Q: A lone tryptophan sits among the proline-rich loops of this site. What protein is it part of, and what binds there?

A: It belongs to the target, a carboxyltransferase domain-containing protein from Actinomycetes. The candidate binder is a helical minibinder of 66 residues. All structures and outcomes here come from a structural model, so they are plausible predictions that no experiment has checked.

Q: These are the sequences.

Target: MNGTRRLRPAGERGLLIETPDDEDVHALATWLRAGTHGHRLVEIVPGPATVLVVGEPGTLADLARELERTAPFARAPEDAGPVTEVKVVYDGVDLDAVCAHSGLTRREVVEQHTGALSRVDYFGFSPGVWYANGVPGVLRVPRMDTPRTRVPEGAVAIANEYTSIYPGGTPGGWRIIGRSVSPSLWDPERTPPNLIDVGDRVRFVAVAP

Starting binder: MKLKVFDEQLFFHLARKPKSVDNLVDKMIEKMDKEKILSFLEFEAENDPSNRAYRVLLKKFKERVR

Predicted structure:
Amino acid sequence: MNGTRRLRPAGERGLLIETPDDEDVHALATWLRAGTHGHRLVEIVPGPATVLVVGEPGTLADLARELERTAPFARAPEDAGPVTEVKVVYDGVDLDAVCAHSGLTRREVVEQHTGALSRVDYFGFSPGVWYANGVPGVLRVPRMDTPRTRVPEGAVAIANEYTSIYPGGTPGGWRIIGRSVSPSLWDPERTPPNLIDVGDRVRFVAVAP
Amino acid sequence: MKLKVFDEQLFFHLARKPKSVDNLVDKMIEKMDKEKILSFLEFEAENDPSNRAYRVLLKKFKERVR
């Protein structure tokens, strides 16, 4: 993306903020929540290079004017927040391809992925699926050109700066480096169904099969 | 059919950490266009039948909006 925000209407009660490359969607969402207008907003929805704000048209118009005068919010250094630990067997079908792309050995891929602390920036793709930002630069690889038709449940995957766990039965183009052996973080039969939220941090721990 | 980006982002955001599946349905009714959401859930439940979340949500949504 580019160096300036783009503000677009999104229905009668929505303002879609397309963020520039140097703006962190989590930081922007936090600022919106805490700001002068925060209590008047219905929802603040982070997404891929976007933040969607839902509220009254007058409030959104005021916010748009304020955003035009406000510099982009960069990602802050590591902040406090709950840490969710996920146990992983690193036997993913794409592990060797990730090694080839990155130039890392299998051991180094595991060390880089487990050594990182990733923060959930937003949810998408499927109910309860999160996008955690924190994959180290040396481990970042692009998505596959042709997505896999069906990804197994619990597949631990990476794409660029993001890591996540697939819910299963869906197509997917992320590189699968392992499988989670921890309890599912999202289960429609559980109350509450989800155990992780935006802003929470995820740490992966390697375990034997 | 499929939701536009705005509605899709809002749906996934509401689904991130509801108190319960019933609470999620309440939020969808309160904050989203009921006709669009019904169409979306019907589409996803039919085209992604292995994803139990869509089937559960569709059932509960229909019960609530009649």
């Amino acid at each position: 993306m580019n160096g300036t925000r783009r503000l677009r209407p999104a229905g009668e009660r929505g303002l879609l903020i397309e963020t520039p490359d140097d703006e962190d969607v989590h930081a922007l969402a936090t600022w919106l929540r805490a700001g002068t207008h925060g209590h008047r907003l219905v929802e603040i929805v982070p997404g891929p290079a976007t933040v969607l704000v839902v509220g009254e048209p007058g409030t959104l118009a005021d916010l748009a004017r304020e955003l035009e005068r406000t510099a982009p919010f960069a990602r802050a250094p590591e902040d406090a927040g709950p840490v969710t630990e996920v146990k992983v067997v690193y036997d993913g079908v794409d592990l060797d391809a990730v090694c080839a792309h990155s130039g890392l050995t299998r051991r180094e891929v595991v060390e880089q992925h487990t050594g990182a602390l990733s923060r959930v920036d937003y949810f998408g793709f499927s109910p309860g699926v999160w996008y955690a930002n924190g994959v180290p630069g040396v481990l970042r690889v692009p998505r596959m050109d042709t997505p896999r038709t069906r990804v197994p449940e619990g597949a631990v995957a990476i794409a660029n700066e993001y890591t996540s766990i697939y819910p299963g039965g869906t197509p997917g183009g992320w590189r699968i480096i392992g499988r989670s052996v921890s309890p599912s973080l999202w289960d429609p039969e559980r109350t509450p169904p989800n155990l992780i939220d935006v802003g929470d941090r995820v740490r992966f721990v390697a375990v034997a099969p | 059919m499929k939701l536009k980006v705005f509605d899709e982002q809002l749906f996934f955001h509401l689904a991130r950490k509801p108190k319960s599946v019933d609470n999620l349905v309440d939020k969808m009714i309160e904050k989203m266009d009921k006709e669009k959401i019904l169409s979306f859930l019907e589409f996803e439940a039919e085209n992604d039948p292995s994803n139990r979340a869509y089937r559960v949500l569709l059932k509960k949504f229909k019960e609530r909006v009649r």

Each step makes swaps in the template, the best binder so far. What happens with F6->M, F12->K, S20->Q and Y54->A?

A: F6 rests on target A10, L52 and V54, F12 on the target's G124 to P127 loop, and Y54 on target P127. S20 grazes target T191 and P193. Predicted affinity falls sharply, and no reliable pose emerges. Removing so many aromatic rings probably costs too much packing.

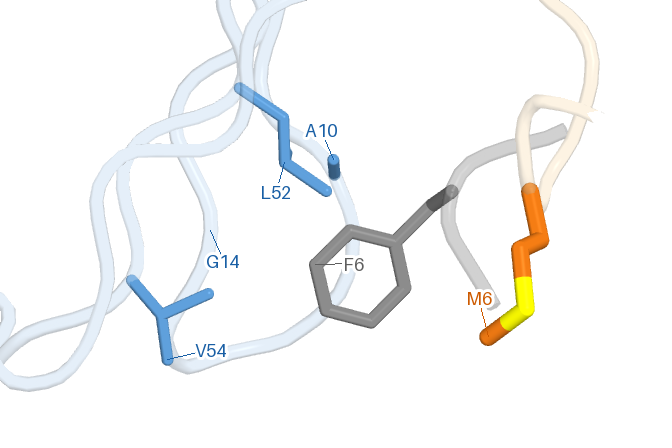
F6->M overlaid on the template's pose near target A10, L52 and V54, with the old side chain gray, the new orange and the target blue. Here and below, any dashes link polar atoms that lie close in one sampled model; the text counts only contacts that most of the models share.

Q: What about Q9->F, R16->H and A53->F?

A: Q9 hydrogen-bonds to target T50. R16 lies against target F123, forms a salt bridge with D197 and bonds through its backbone to N194. A53 meets target P127 and W186. The result is a large decrease in predicted affinity, with the binder's placement uncertain. Lost polar bonds or crowding at position 53 could explain it.

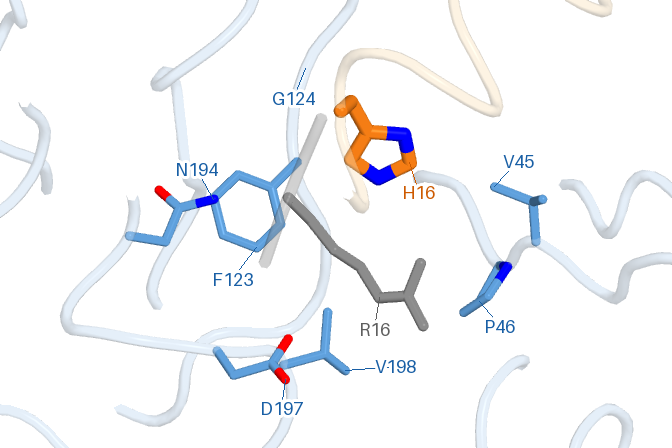
R16->H with target F123, N194 and D197.

Q: And L10->M with F11->T?

A: L10 leans on target E43, and F11 on target P127. Predicted affinity falls steeply, leaving no dependable pose. Threonine offers much less nonpolar surface than phenylalanine, but either swap could be responsible.

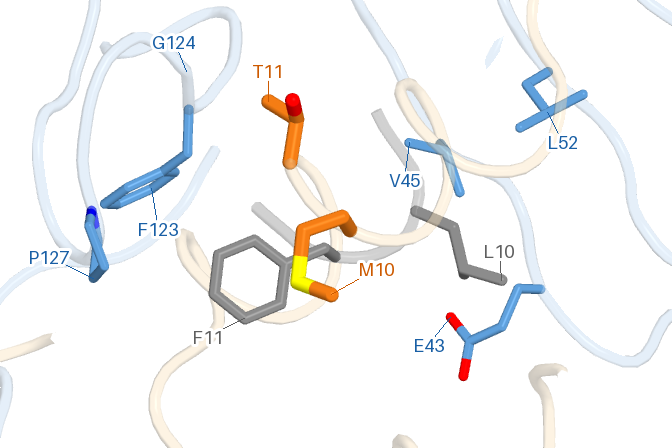
F11->T and L10->M overlaid on the template's pose near target E43 and P127.

Q: How do F12->Y and D48->S fare?

A: F12 covers target G124 to P127, while D48 only brushes target G169 and T170. Predicted affinity rises, and this becomes the template. Y12 still lies along target G124 to S126 and adds a hydrogen bond to the F125 backbone, whereas S48 makes no lasting contact. A ring that can also bond to exposed backbone plausibly suits this loop, though the swaps are not tested separately.

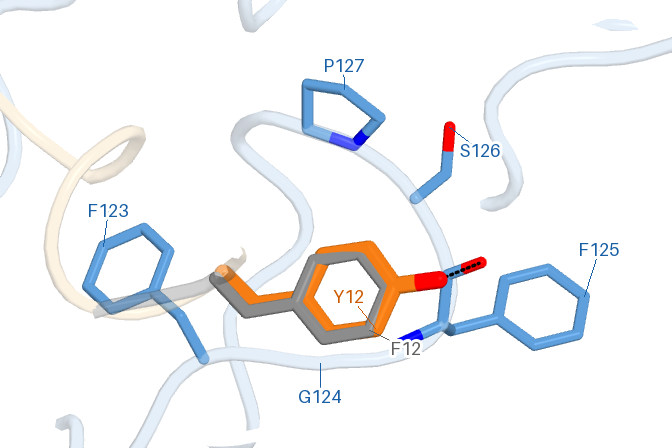
F12->Y against the target's F123 to P127 loop.

Q: What comes of L14->M, R16->K, K17->R and L24->Q?

A: L14 skims target E43, and R16 pairs with target D197. K17 lies against target L195 and D197, bonding to the L195 backbone, and L24 touches target W186. Predicted affinity decreases greatly, and the pose is unresolved. The charges are preserved, so side-chain shape or the lost leucine packing may matter.

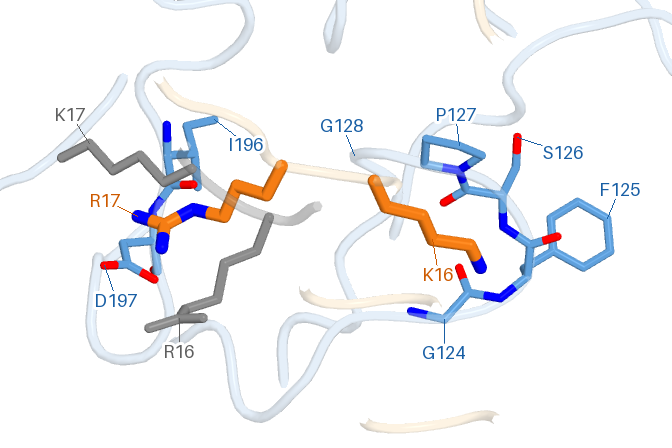
R16->K and K17->R overlaid on the template's pose near target P127, I196 and D197.

Q: Take R16->F, K31->R and L57->Y.

A: R16 holds target F123, N194 and D197. K31 rests on target V42 and forms a salt bridge with E43, and L57 is just within reach of target W186. Here predicted affinity falls. F16 spreads over target F123 to P127 and bonds backbone to backbone with G128, Y57 meets P127, and R31 loses the salt bridge. Binder K17 takes over the pairing with target D197, but binder Q9, L10 and F11 lose contacts. The new packing apparently fails to repay those losses.

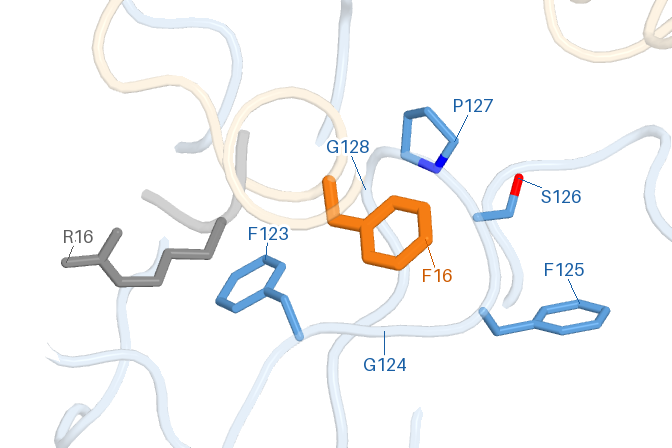
R16->F beside target F123 to G128, with the old binder overlaid on the new pose.

Q: What do R16->K, K17->Y, L24->D and Y54->L do?

A: R16 and K17 both touch target D197, L24 touches target W186, and Y54 touches target P127. A large fall in predicted affinity follows, without a trustworthy pose. Removing a positive charge near the target's aspartate and putting an acid by its tryptophan may both hurt.

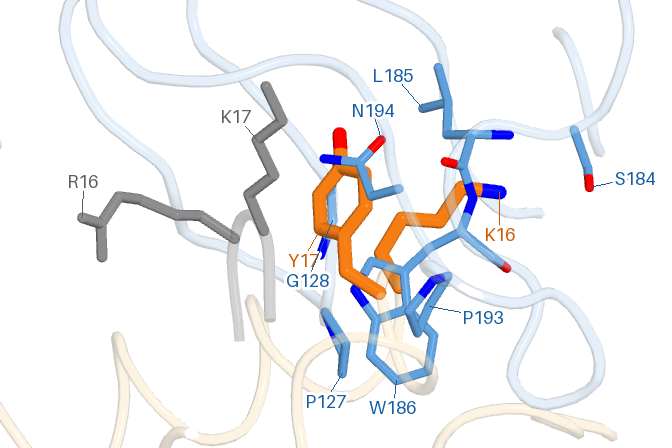
R16->K and K17->Y overlaid on the template's pose near target P127, W186 and N194.

Q: And L10->F with V56->M?

A: L10 sits against target E43, and V56 against target P188. Predicted affinity decreases sharply, and the binder finds no clear position. Both replacements are larger and still nonpolar, but the contacts do not show why they fare poorly.

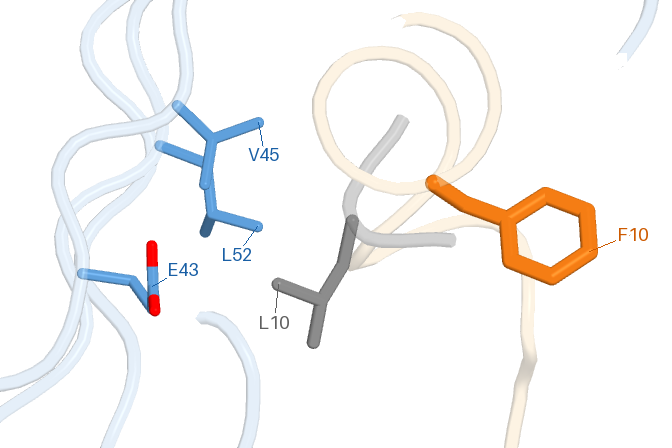
L10->F overlaid on the template's pose near target E43, V45 and L52.

Q: How about Q9->I, L10->R, S20->G and R52->L?

A: Q9 bonds to target T50, L10 meets target E43, and S20 grazes target P193. R52 rests on target P188 and forms salt bridges with D187 and E189. Predicted affinity falls a long way, with no convincing pose. Isoleucine and leucine cannot make those polar bonds, which probably contributes.

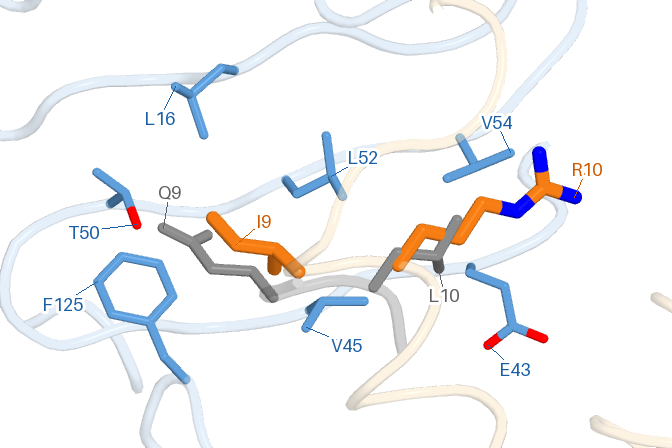
Q9->I and L10->R near target E43, V45, T50 and L52.

Q: What follows from F6->Y, H13->Y and Y54->F?

A: F6 lies on target A10 and L52, and Y54 on target P127. H13 touches target V45 and hydrogen-bonds to E43 and the I44 backbone. Predicted affinity increases, and all these swaps enter the template. Y6 keeps the same partners, Y13 trades the hydrogen bonds for packing on target V45 and P46, and F54 covers target S126 as well as P127. Binder Q9 gains contact with target V45 and G47, including a bond to the V45 backbone, while binder L10 and K31 lose some packing. The rings may seat the first helix better along the target's strand, though no single swap can be credited.

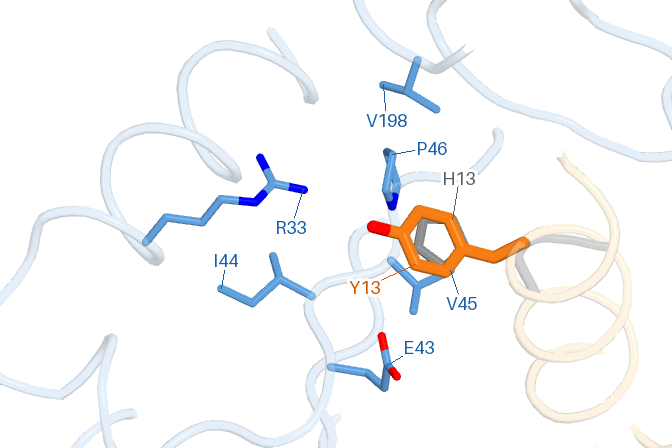
H13->Y beside target E43 to P46.

Q: What about S50->F and N51->T?

A: S50 lightly touches target R150 and G169, and N51 hydrogen-bonds to target S126. Predicted affinity falls heavily, and the pose becomes unreliable. The shorter threonine may miss that bond, or the ring may not fit in this binder loop.

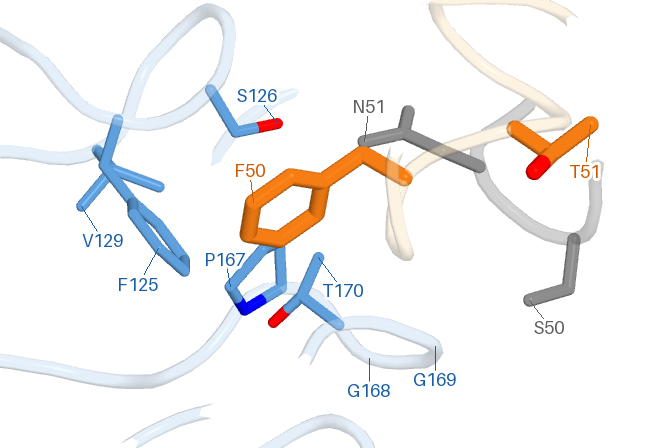
S50->F and N51->T overlaid on the template's pose near target S126 and G169.

Q: Consider F11->Y, Y13->E, R16->F and L57->Y.

A: F11 meets target P127, Y13 covers target V45 and P46, R16 pairs with target D197, and L57 rests on target W186. There is a steep decrease in predicted affinity and no settled pose. Besides the lost arginine, a glutamate near target E43 could bring repulsion.

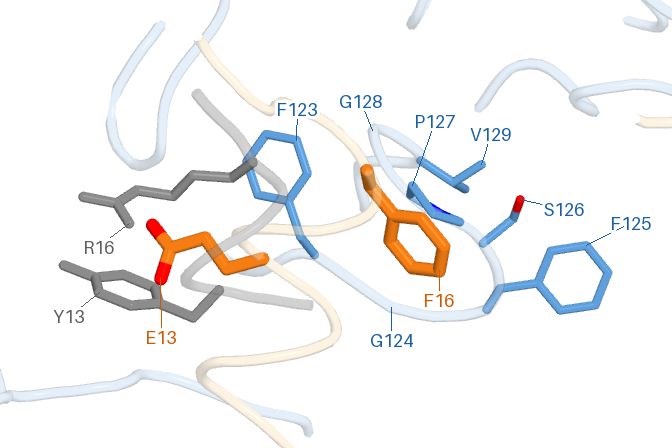
R16->F and Y13->E overlaid on the template's pose near target F123 to V129.

Q: And L10->E with K17->R?

A: L10 now only skims target E43, V45 and L52. K17 touches target D197 and bonds to the L195 backbone. Predicted affinity decreases greatly, with the placement in doubt. Repulsion from target E43 is conceivable, but it cannot explain the other losses involving position 10, and K17->R also appears in an earlier large fall.

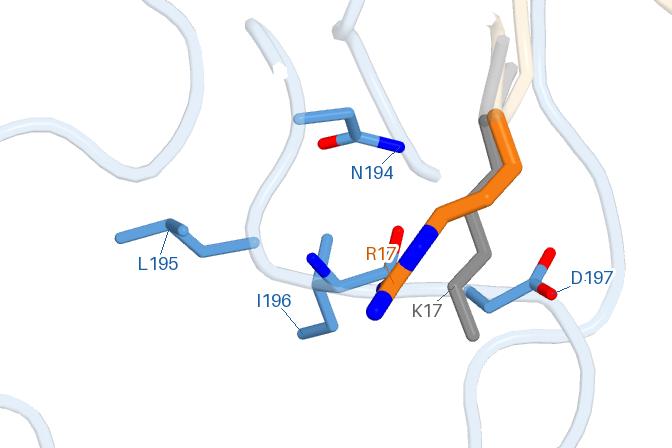
K17->R beside target N194 to D197.

Q: What do N23->D, D26->E and E46->K change?

A: None of these binder residues has a stable contact with the target. Predicted affinity is essentially unchanged, and the template stays. The replacements make no stable contact either, which probably explains the tolerance.

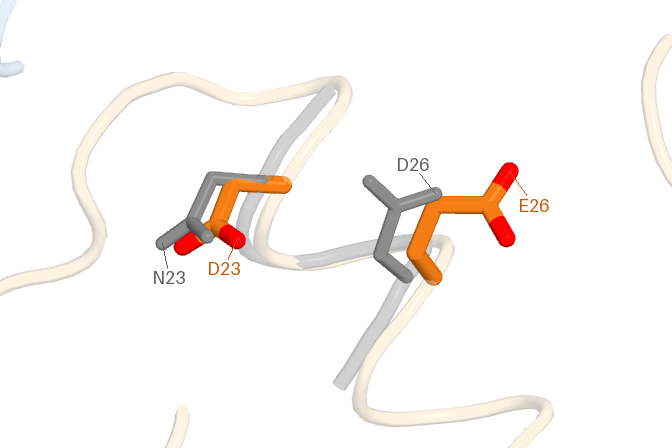
N23->D and D26->E, with no target residue close enough to draw.

Q: How do Q9->L, K31->L, R52->E and F54->V turn out?

A: Q9 bonds to target T50 and the V45 backbone. K31 pairs with target E43, R52 with target D187 and E189, and F54 covers target S126 and P127. Predicted affinity decreases. L9 now touches target L52, L31 meets V42, E52 only grazes P188, and V54 keeps just P127. Binder Y6 and L10 gain packing, while Y12 loses target P127. Greasy contacts seem a poor exchange for the hydrogen bonds and salt bridges.

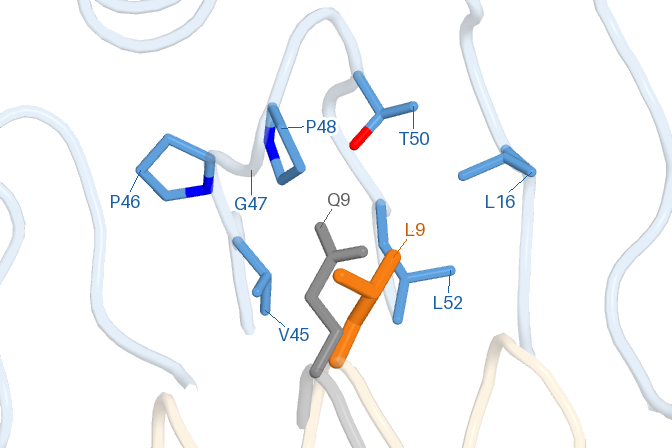
Q9->L near target V45, T50 and L52.

Q: What happens with K19->Q, M28->L, A53->G and V56->K?

A: K19 brushes target T191 to P193, and M28 has no regular target partner. A53 rests on target P127 and W186, and V56 on target P188. Predicted affinity rises, making this the template. K56 keeps target P188 and adds a salt bridge to E189, G53 makes only light contact, and Q19 and L28 behave like their predecessors. Binder Y6 gains a bond to the target's G11 backbone, and binder R52 pairs with target E153. Binder F11 loses its packing, and A15 and K17 lose hydrogen bonds. Extra positive charge by the acidic loop may help, perhaps with glycine allowing a shift, but neither is isolated.

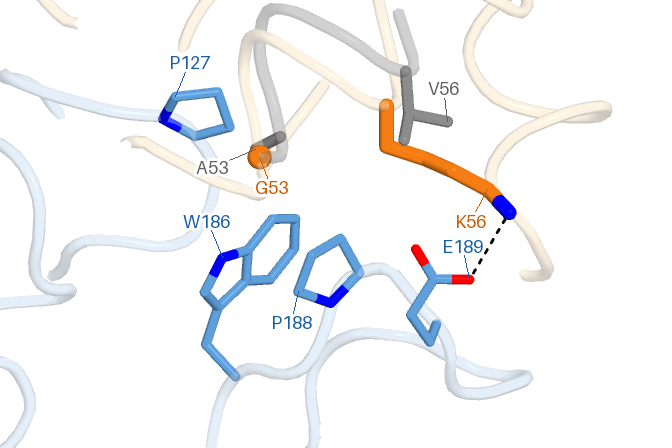
A53->G and V56->K near target P127, W186, P188 and E189.

Q: And K17->S with R52->Y?

A: K17 lies against target N194, L195 and D197. R52 rests on target P188 and forms salt bridges with E153 and D187. Predicted affinity falls sharply. S17 just reaches target N194, Y52 has no lasting contact, and binder Y6 loses its bond to target G11. Losing long, positive side chains beside acidic patches is the likely cause.

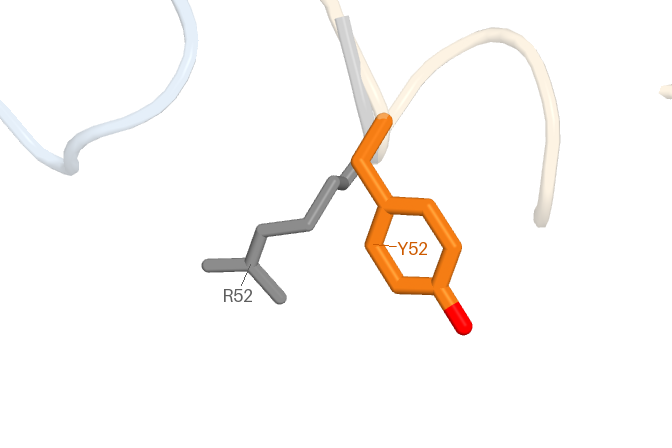
R52->Y, with the old binder overlaid on the new pose and no target residue close enough to draw.

Q: Which design is best overall?

A: The template that introduces K56, whose predicted affinity is far above that of the start and whose modelled interface is confident. It carries F6->Y, F12->Y, H13->Y, K19->Q, M28->L, D48->S, A53->G, Y54->F and V56->K.

Final binder: MKLKVYDEQLFYYLARKPQSVDNLVDKLIEKMDKEKILSFLEFEAENSPSNRGFRKLLKKFKERVR

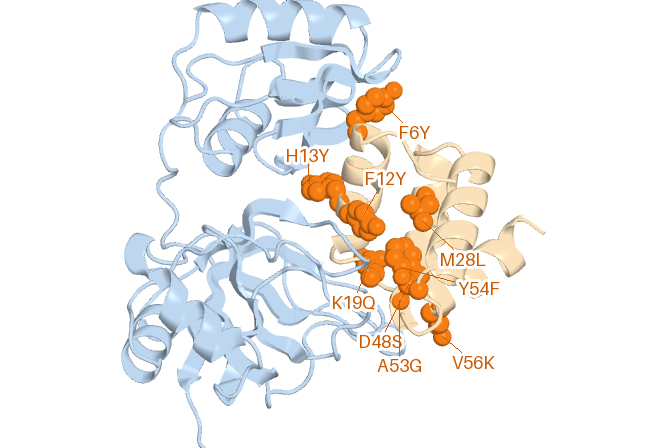
The final complex, with the target pale blue, the binder pale orange and side chains that differ from the start as orange spheres.

Q: So what does this target want from a binder?

A: The predictions favor aromatic rings on its strands and central loop: binder Y6 on target A10 and L52, Y13 on V45 and P46, and Y12 and F54 around S126 and P127. They favor hydrogen-bonding side chains too, with binder Q9 reaching target T50, Y12 the F125 backbone and N51 reaching S126. The acidic patches suit positive partners: binder R16 and K17 by target D197, K31 by E43, R52 by E153 and D187, and K56 by E189.

Because swaps come in groups, the cautions are inferences. Every step replacing binder Q9, L10, F11, R16, K17 or R52 lowers predicted affinity, even when the substitution is conservative. The predictions argue against trading polar bonds for greasy contact, shrinking the rings, adding bulk at binder positions 50 or 53, and placing acids opposite the target's own.